The target was methylmalonyl-CoA mutase from Formosa, or possibly a single domain of it, with this sequence: MERTENTDQAILLQAKTLADIFATQEGRRPRLLLSNLNKADETNYEKHIATAYADIGFDVDLAPLFQNPKDIAKQAIENDVHAIHLHALTPKTTAMVSEITSSLLDYDREDILIVVDGNDLSETDNKTLNDYGVHILLQPNTSTQSAAISILKALTA

The starting design was a minibinder of 66 residues: SLADLLSPEDREEFRKVIAERQRLKARHPEFREAADGYLRIVKAFAREPESFRIALRALLYFIRSQ

This is the structural model for those sequences.
Amino acid sequence: MERTENTDQAILLQAKTLADIFATQEGRRPRLLLSNLNKADETNYEKHIATAYADIGFDVDLAPLFQNPKDIAKQAIENDVHAIHLHALTPKTTAMVSEITSSLLDYDREDILIVVDGNDLSETDNKTLNDYGVHILLQPNTSTQSAAISILKALTA
Amino acid sequence: SLADLLSPEDREEFRKVIAERQRLKARHPEFREAADGYLRIVKAFAREPESFRIALRALLYFIRSQ
Repeated sequence: MERTENTDQAILLQAKTLADIFATQEGRRPRLLLSNLNKADETNYEKHIATAYADIGFDVDLAPLFQNPKDIAKQAIENDVHAIHLHALTPKTTAMVSEITSSLLDYDREDILIVVDGNDLSETDNKTLNDYGVHILLQPNTSTQSAAISILKALTA
Repeated sequence: SLADLLSPEDREEFRKVIAERQRLKARHPEFREAADGYLRIVKAFAREPESFRIALRALLYFIRSQ
């Protein structure tokens, strides 16, 4: 029987529906900047995430692999994105989140959601990220469809 | 920073109001200066939660009345 496929199809349909509602209300597609913070990660996995968001109905921008935090924030602001998805955050890169959020604050763009996924983060790191203003901290192995639902609910609430 | 001063609930409400301000500024650019002025007032109350919430509601009312 297809219980897992039916659940995955339901989640995907929910995500697409929310994206369409958002686009109707906003007058444009939900737009997301995807940034891979771990230089050792495979670029194919980043492209897989980007493709999944695009299939749901997001406009997806990719940050260059070696872009510094201020340039990530600048790209998000210049493109007027709704969210930044910071992929592959590690304990070594958590300070980059603070720099990104500080840059958004300097331009009065606290409305841009910060979404983080990452491995090896301690409970202390999670508390620090919340203090930096991270809106959505994804649990390990959260699907892109589930992440998209969380983003769209936060944007439309 | 502002994030350090606000409760999670106040941060979320602030973010939503800033998002609505961005929509106002895009649709009605003539109100950009007024919206930015209200935002400065809201931020000035960051250390006093009750005044912050009042000022934030005033900004939201301004936005919605346009």

The site on the target was made largely of loops. One part ran from helical Gln25 and Glu26 into Gly27 and Arg28, with Asp80 nearby. Another ran from helical Leu105 and Tyr107 into a mostly acidic loop of Asp108, Arg109, Glu110 and Asp111. Leu113, on a strand, and the loop residues His135 and Ala157 completed it. All structures and shifts in binding described here came from computation, not experiment. Each candidate was made from the best design so far, called the template, and compared with it.

The first candidate carried two changes, Q22W in the binder's first helix and K43W in its second. The starting design had no reliable placement on the target, so neither Gln22 nor Lys43 had known partners. The pair ranked worse and was dropped. The candidate could not be placed with confidence either, which left no contacts to explain the result and no way to divide it between the tryptophans.

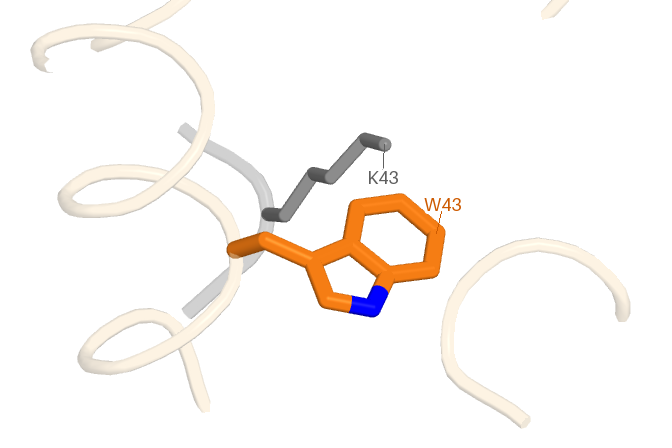
K43W is shown with the two binders superposed, the old side chain gray and the new one orange; target residues are blue in close-ups, but none is near enough to appear here. Only one of the repeated predictions is pictured each time, with dashes for its possible hydrogen bonds; only those that persist from model to model count as bonds in the text.

The second candidate combined A3R, in the loop at the binder's N terminus, with A26R in the first helix. Again, no contacts could be assigned to the old residues. Predicted affinity was higher, and this candidate became the template.

The binder now had a defined position. Its Arg3 hydrogen-bonded to the backbone of target Asn130 and lay against Gly133. Its Arg26 formed both a salt bridge and a backbone hydrogen bond with target Glu26, although it also rested against the positively charged Arg28. Long, positive side chains plausibly suited this acidic surface, reaching partners that alanine could not, but neither change could be credited alone.

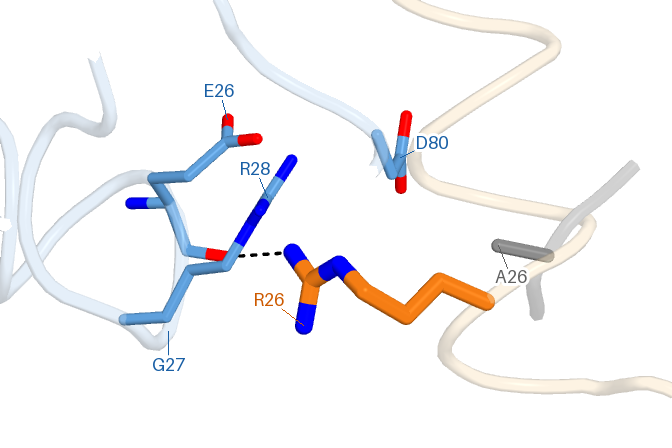
A26R is shown with target Glu26, Gly27, Arg28 and Asp80.

R27F replaced an arginine in the first helix that hydrogen-bonded to the backbone of target Gln25 and Glu26. The candidate ranked about level with the template, which was kept. Phe27 lay against target Gly27, and the binder's neighboring Arg26 lost its hydrogen bond and salt bridge to Glu26. Glycine leaves the backbone exposed to a flat ring, so the new packing may have roughly made up for the missing polar contacts.

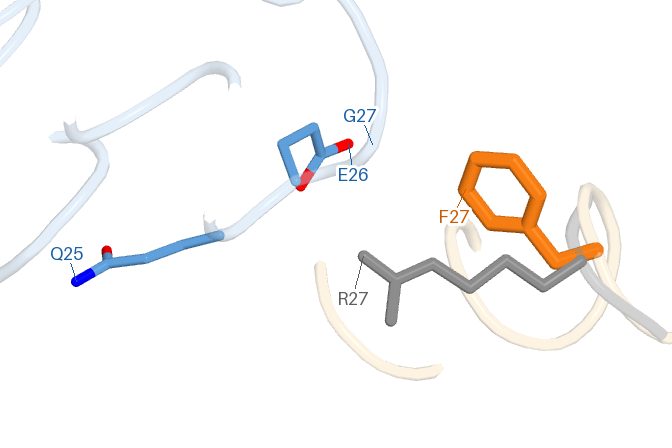
R27F appears beside target Gln25, Glu26 and Gly27.

Ile18, also in the first helix, rested against target Asp111, and I18L exchanged it for its isomer. The calculation favored this change, and it was carried forward. Leu18 touched both Glu110 and Asp111. Elsewhere, binder Lys43 gained packing against target Asp108, while binder Phe14 loosened from Glu110. Leucine branches farther from the backbone than isoleucine and is generally more comfortable in a helix, so it may have both steadied the helix and fitted the target loop more closely.

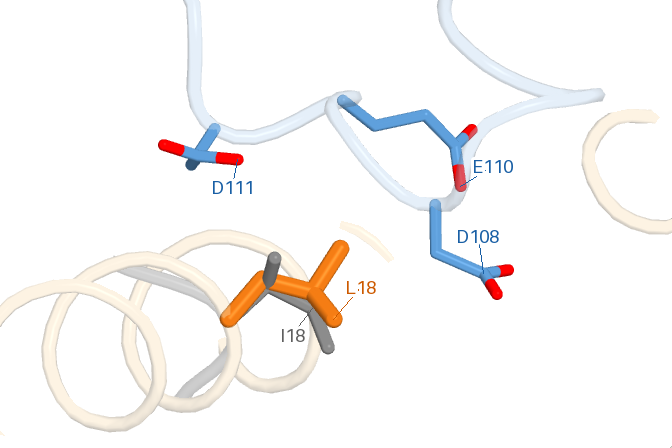
I18L is drawn with target Asp108, Glu110 and Asp111.

In the next candidate, R23Y altered a first-helix arginine that formed a salt bridge with target Glu26. It scored far below the template. No dependable binding position remained, so the tyrosine's contacts could not be read. Tyrosine can donate a hydrogen bond but has no positive charge, and the loss of the charge pair was a likely contributor.

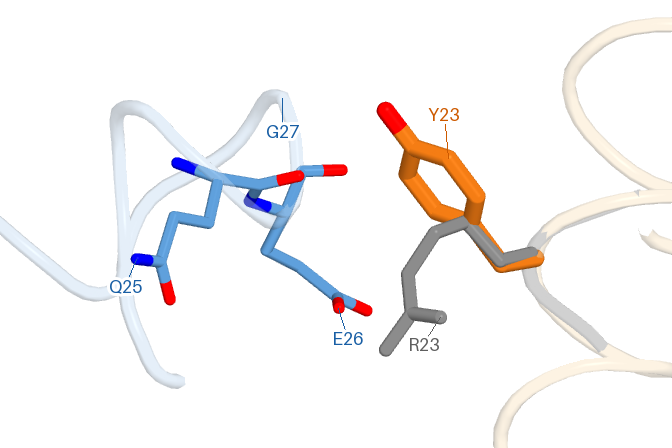
R23Y is shown on superposed designs with target Gln25, Glu26 and Gly27.

R3I changed the binder's N-terminal loop, where Arg3 by now only grazed target Thr101, Leu105, Asp131 and Tyr132. Predicted affinity was far lower, and the binder could no longer be placed reliably. Such faint contacts did not explain so large an effect. One possibility was that the arginine's charge drew the binder toward the acidic site even without a fixed partner. Arg3 stayed.

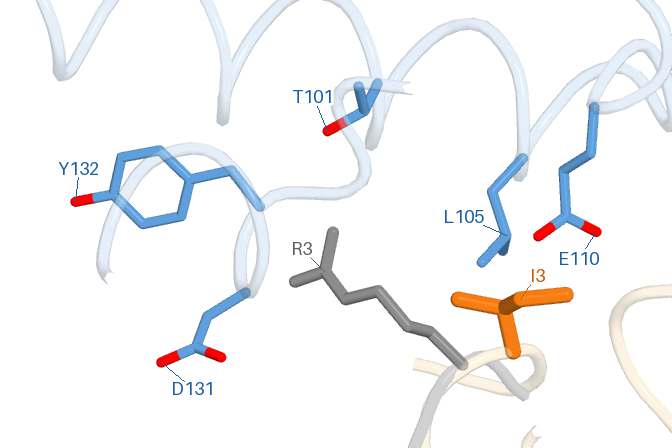
An overlay shows R3I with target Thr101, Leu105, Glu110, Asp131 and Tyr132.

F14Y added a hydroxyl to a first-helix ring that made only glancing contact with target Glu110. This candidate ranked better and took over as the template. Tyr14 brushed both Asp108 and Glu110, with no new hydrogen bond evident. A ring with a polar tip may have been better suited to the edge of an acidic loop, though the contacts were too light to establish that.

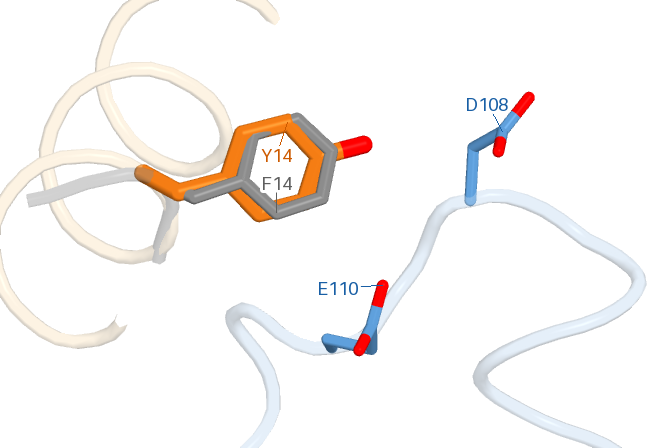
F14Y is shown next to target Asp108 and Glu110.

The adjacent binder residue was changed by R15Y. Arg15 had lain against target Asp111 and Leu113 and hydrogen-bonded to the backbone of Ala154. The calculation strongly disfavored the tyrosine, and the template stood.

Tyr15 rested on target Glu110 instead, and contacts shifted along the helix. Binder Ala19 met Asp111, binder Gln22 gained packing and a hydrogen bond with Asp80, and binder Arg26 lost its hydrogen bond to the Glu26 backbone. The added contacts apparently could not replace the arginine's reach and charge.

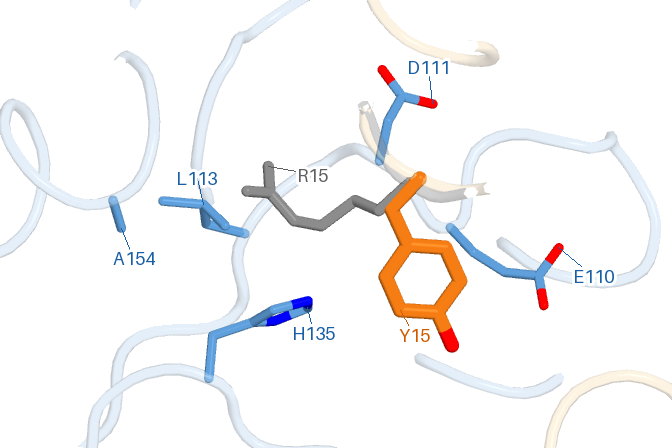
R15Y appears with target Glu110, Asp111, Leu113, His135 and Ala154.

R23M returned to binder Arg23, which both leaned on target Glu26 and formed a salt bridge with it. The candidate scored below the template and was set aside. Met23 only skimmed Gln25 and Glu26. Methionine keeps much of arginine's length and flexibility, which may be why it cost less than tyrosine had. Both replacements were neutral, however, and both ranked worse, suggesting that the charge mattered here.

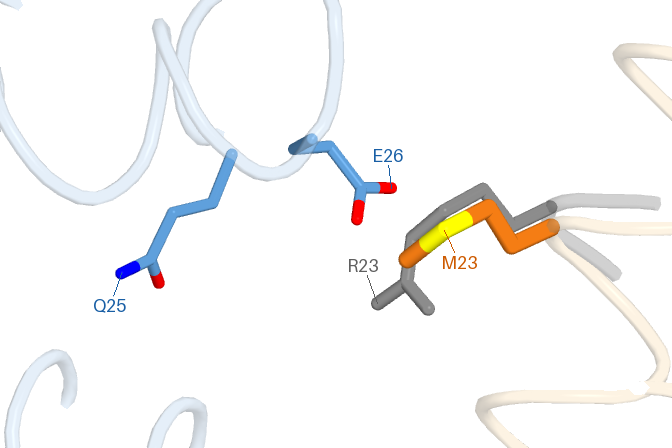
R23M is drawn beside target Gln25 and Glu26.

L2F enlarged a residue in the binder's N-terminal loop that had been in marginal contact with target Glu110. Predicted affinity was higher, so Phe2 joined the template.

The phenylalanine itself had no consistent contact with the target. Its neighbor Arg3, however, gained a salt bridge with target Asp108, along with packing and a backbone hydrogen bond at Leu105, while binder Lys43 lost its packing against Asp108. The benefit was probably indirect, with the larger ring settling the loop in a way that presented Arg3 to the target.

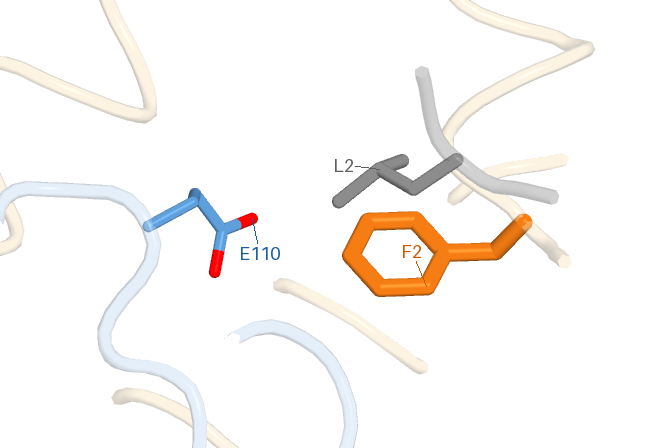
L2F is shown with target Glu110.

L18H placed histidine where the binder's leucine lay across target Glu110 and Asp111. The candidate ranked far worse and was not kept. It had no trustworthy placement from which to read new contacts. Taken together with I18L, the result suggested that this position needed an aliphatic side chain of a particular shape. Even charged target residues have methylene groups to pack against, and a rigid, polar ring may have fitted them poorly.

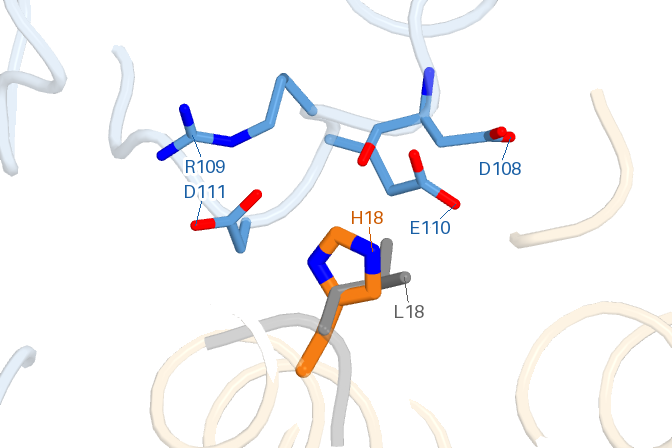
L18H appears with target Asp108, Arg109, Glu110 and Asp111.

R15V shortened binder Arg15, which in this template rested against target Glu110 and Asp111. Predicted affinity was much lower, and the arginine was retained. Val15 still touched both residues, but binder Arg3 lost its hydrogen bond to Leu105, its salt bridge to Asp108 and its packing on Glu110. Since a large aromatic and a small aliphatic residue had both fared badly at position 15, positive charge near the acidic loop seemed to matter more than contact alone. Valine's weak preference for helices may have added to the cost.

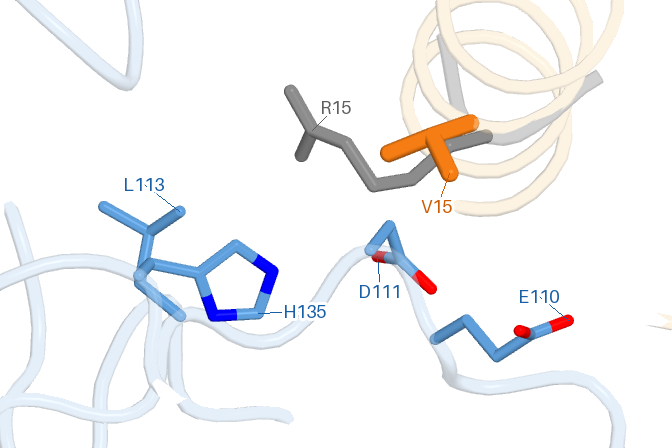
R15V is drawn with target Glu110, Asp111, Leu113 and His135.

R26D reversed a charge in mixed surroundings. Binder Arg26 now formed a salt bridge with target Asp80, but it also pressed against the like charge of target Arg28. The calculation heavily disfavored the reversal, leaving the template unchanged. The candidate had no well-defined position on the target. Aspartate might in principle have paired with Arg28, but it probably lacked the reach and put a negative charge near target Asp80 and Glu26.

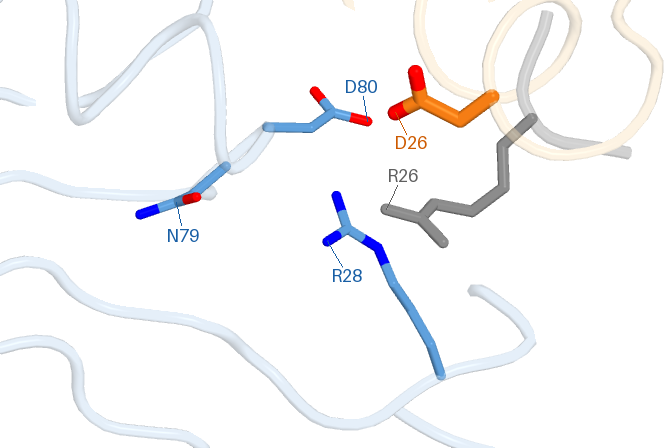
An overlay shows R26D with target Arg28, Asn79 and Asp80.

Another candidate joined R3M with K43E. Binder Arg3 had salt bridges to target Asp108 and Glu110, a hydrogen bond to the Leu105 backbone, and packing against Leu105 and Glu110. Lys43, on the second helix, also formed a salt bridge with Asp108. Together the changes scored far below the template and were discarded.

No convincing bound arrangement emerged. Removing one positive charge and reversing another beside the same aspartate probably turned attraction into repulsion. The two effects could not be separated, although R3I had already suggested that position 3 was sensitive.

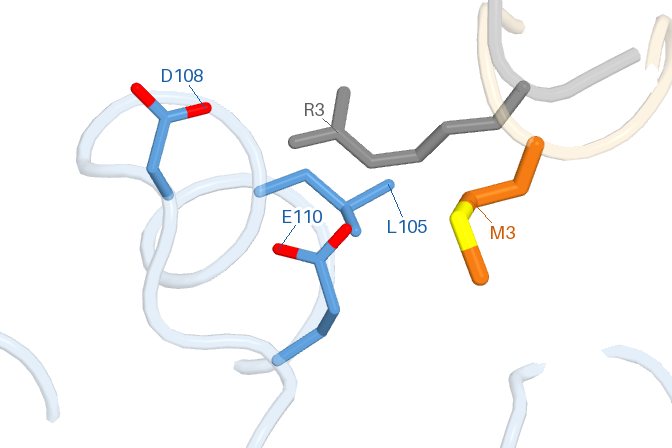
R3M is shown on superposed designs with target Leu105, Asp108 and Glu110.

A19P put proline in the middle of the first helix, where alanine had just reached target Asp111. This candidate ranked worse, so Ala19 remained. Pro19 sat more firmly against Asp111, but other contacts along the helix disappeared: binder Tyr14 left Glu110, binder Arg15 left Asp111, and binder Arg21 lost its hydrogen bond to the Asp108 backbone. Proline lacks the amide hydrogen that a helix uses for its own bonding, and it likely distorted the segment carrying these residues.

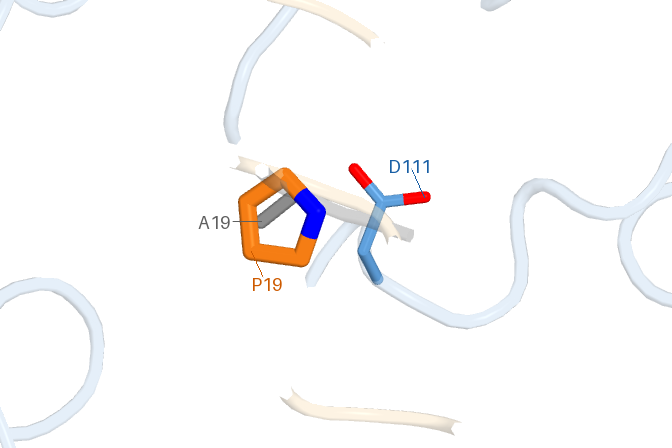
A19P appears next to target Asp111.

Y14V and L39F were made together, one in each of the first two helices. Binder Tyr14 had rested on target Glu110, and binder Leu39 on target Asp108. Predicted affinity was far lower, and neither change was kept. The binder adopted a different position, in which Val14 had no stable target contact and Phe39 lay against Glu110. Shrinking one side chain while enlarging the other may have spoiled the fit around the acidic loop, but neither could be blamed individually.

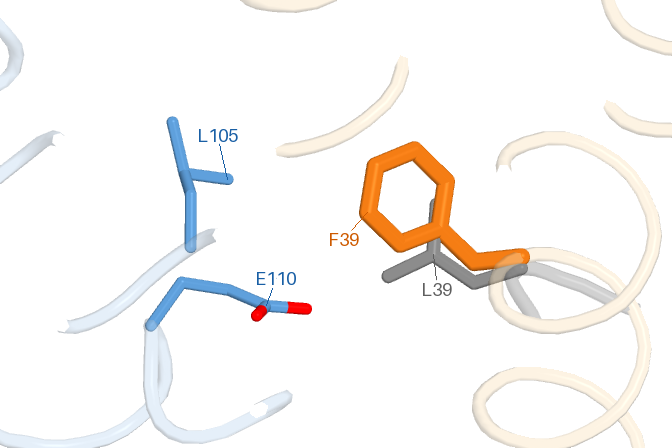
L39F is shown on superposed designs with target Leu105 and Glu110.

The best design overall was the template established by L2F, which also carried A3R, F14Y, I18L and A26R. It ranked far better than the starting design, and its interface was predicted with confidence. Its sequence was: SFRDLLSPEDREEYRKVLAERQRLKRRHPEFREAADGYLRIVKAFAREPESFRIALRALLYFIRSQ

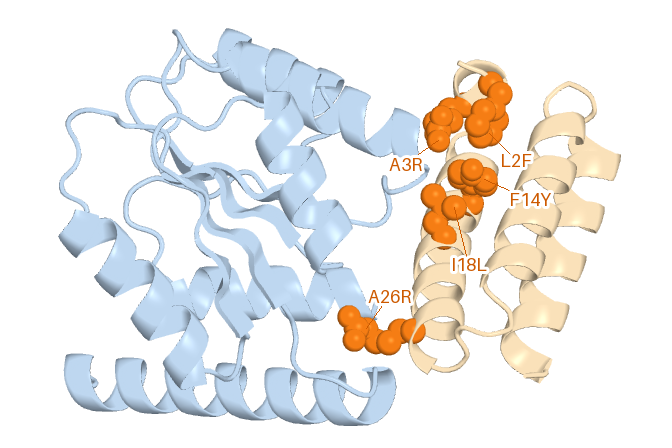
The whole final complex is shown with the target pale blue, the binder pale orange and the side chains that differ from the start as orange spheres.

Against this target, the predictions favored long, positive side chains spread along an acidic surface. Around the target's acidic loop, binder Arg3 paired with Asp108 and Glu110 and bonded to the Leu105 backbone, Lys43 paired with Asp108, and Arg15 lay across Glu110 and Asp111. In the other part of the site, binder Arg23 paired with target Glu26, and binder Arg26 with Asp80. Binder Arg21 bonded to the Asp108 backbone and binder Gln22 to Asp80, though neither was tested alone. Binder Arg27 also made backbone hydrogen bonds, but phenylalanine served about as well there.

Among these charges, the predictions favored leucine at binder position 18, tyrosine at 14 and phenylalanine at 2, the last probably as support for Arg3. Leu39 added packing against target Asp108, although it, like Lys43, was only changed in combination. The changes to avoid, by the same predictions, were neutral replacements for the arginines at 3, 15 and 23, a negative charge at 26, histidine at 18, and proline within the helix that carried most of the interface.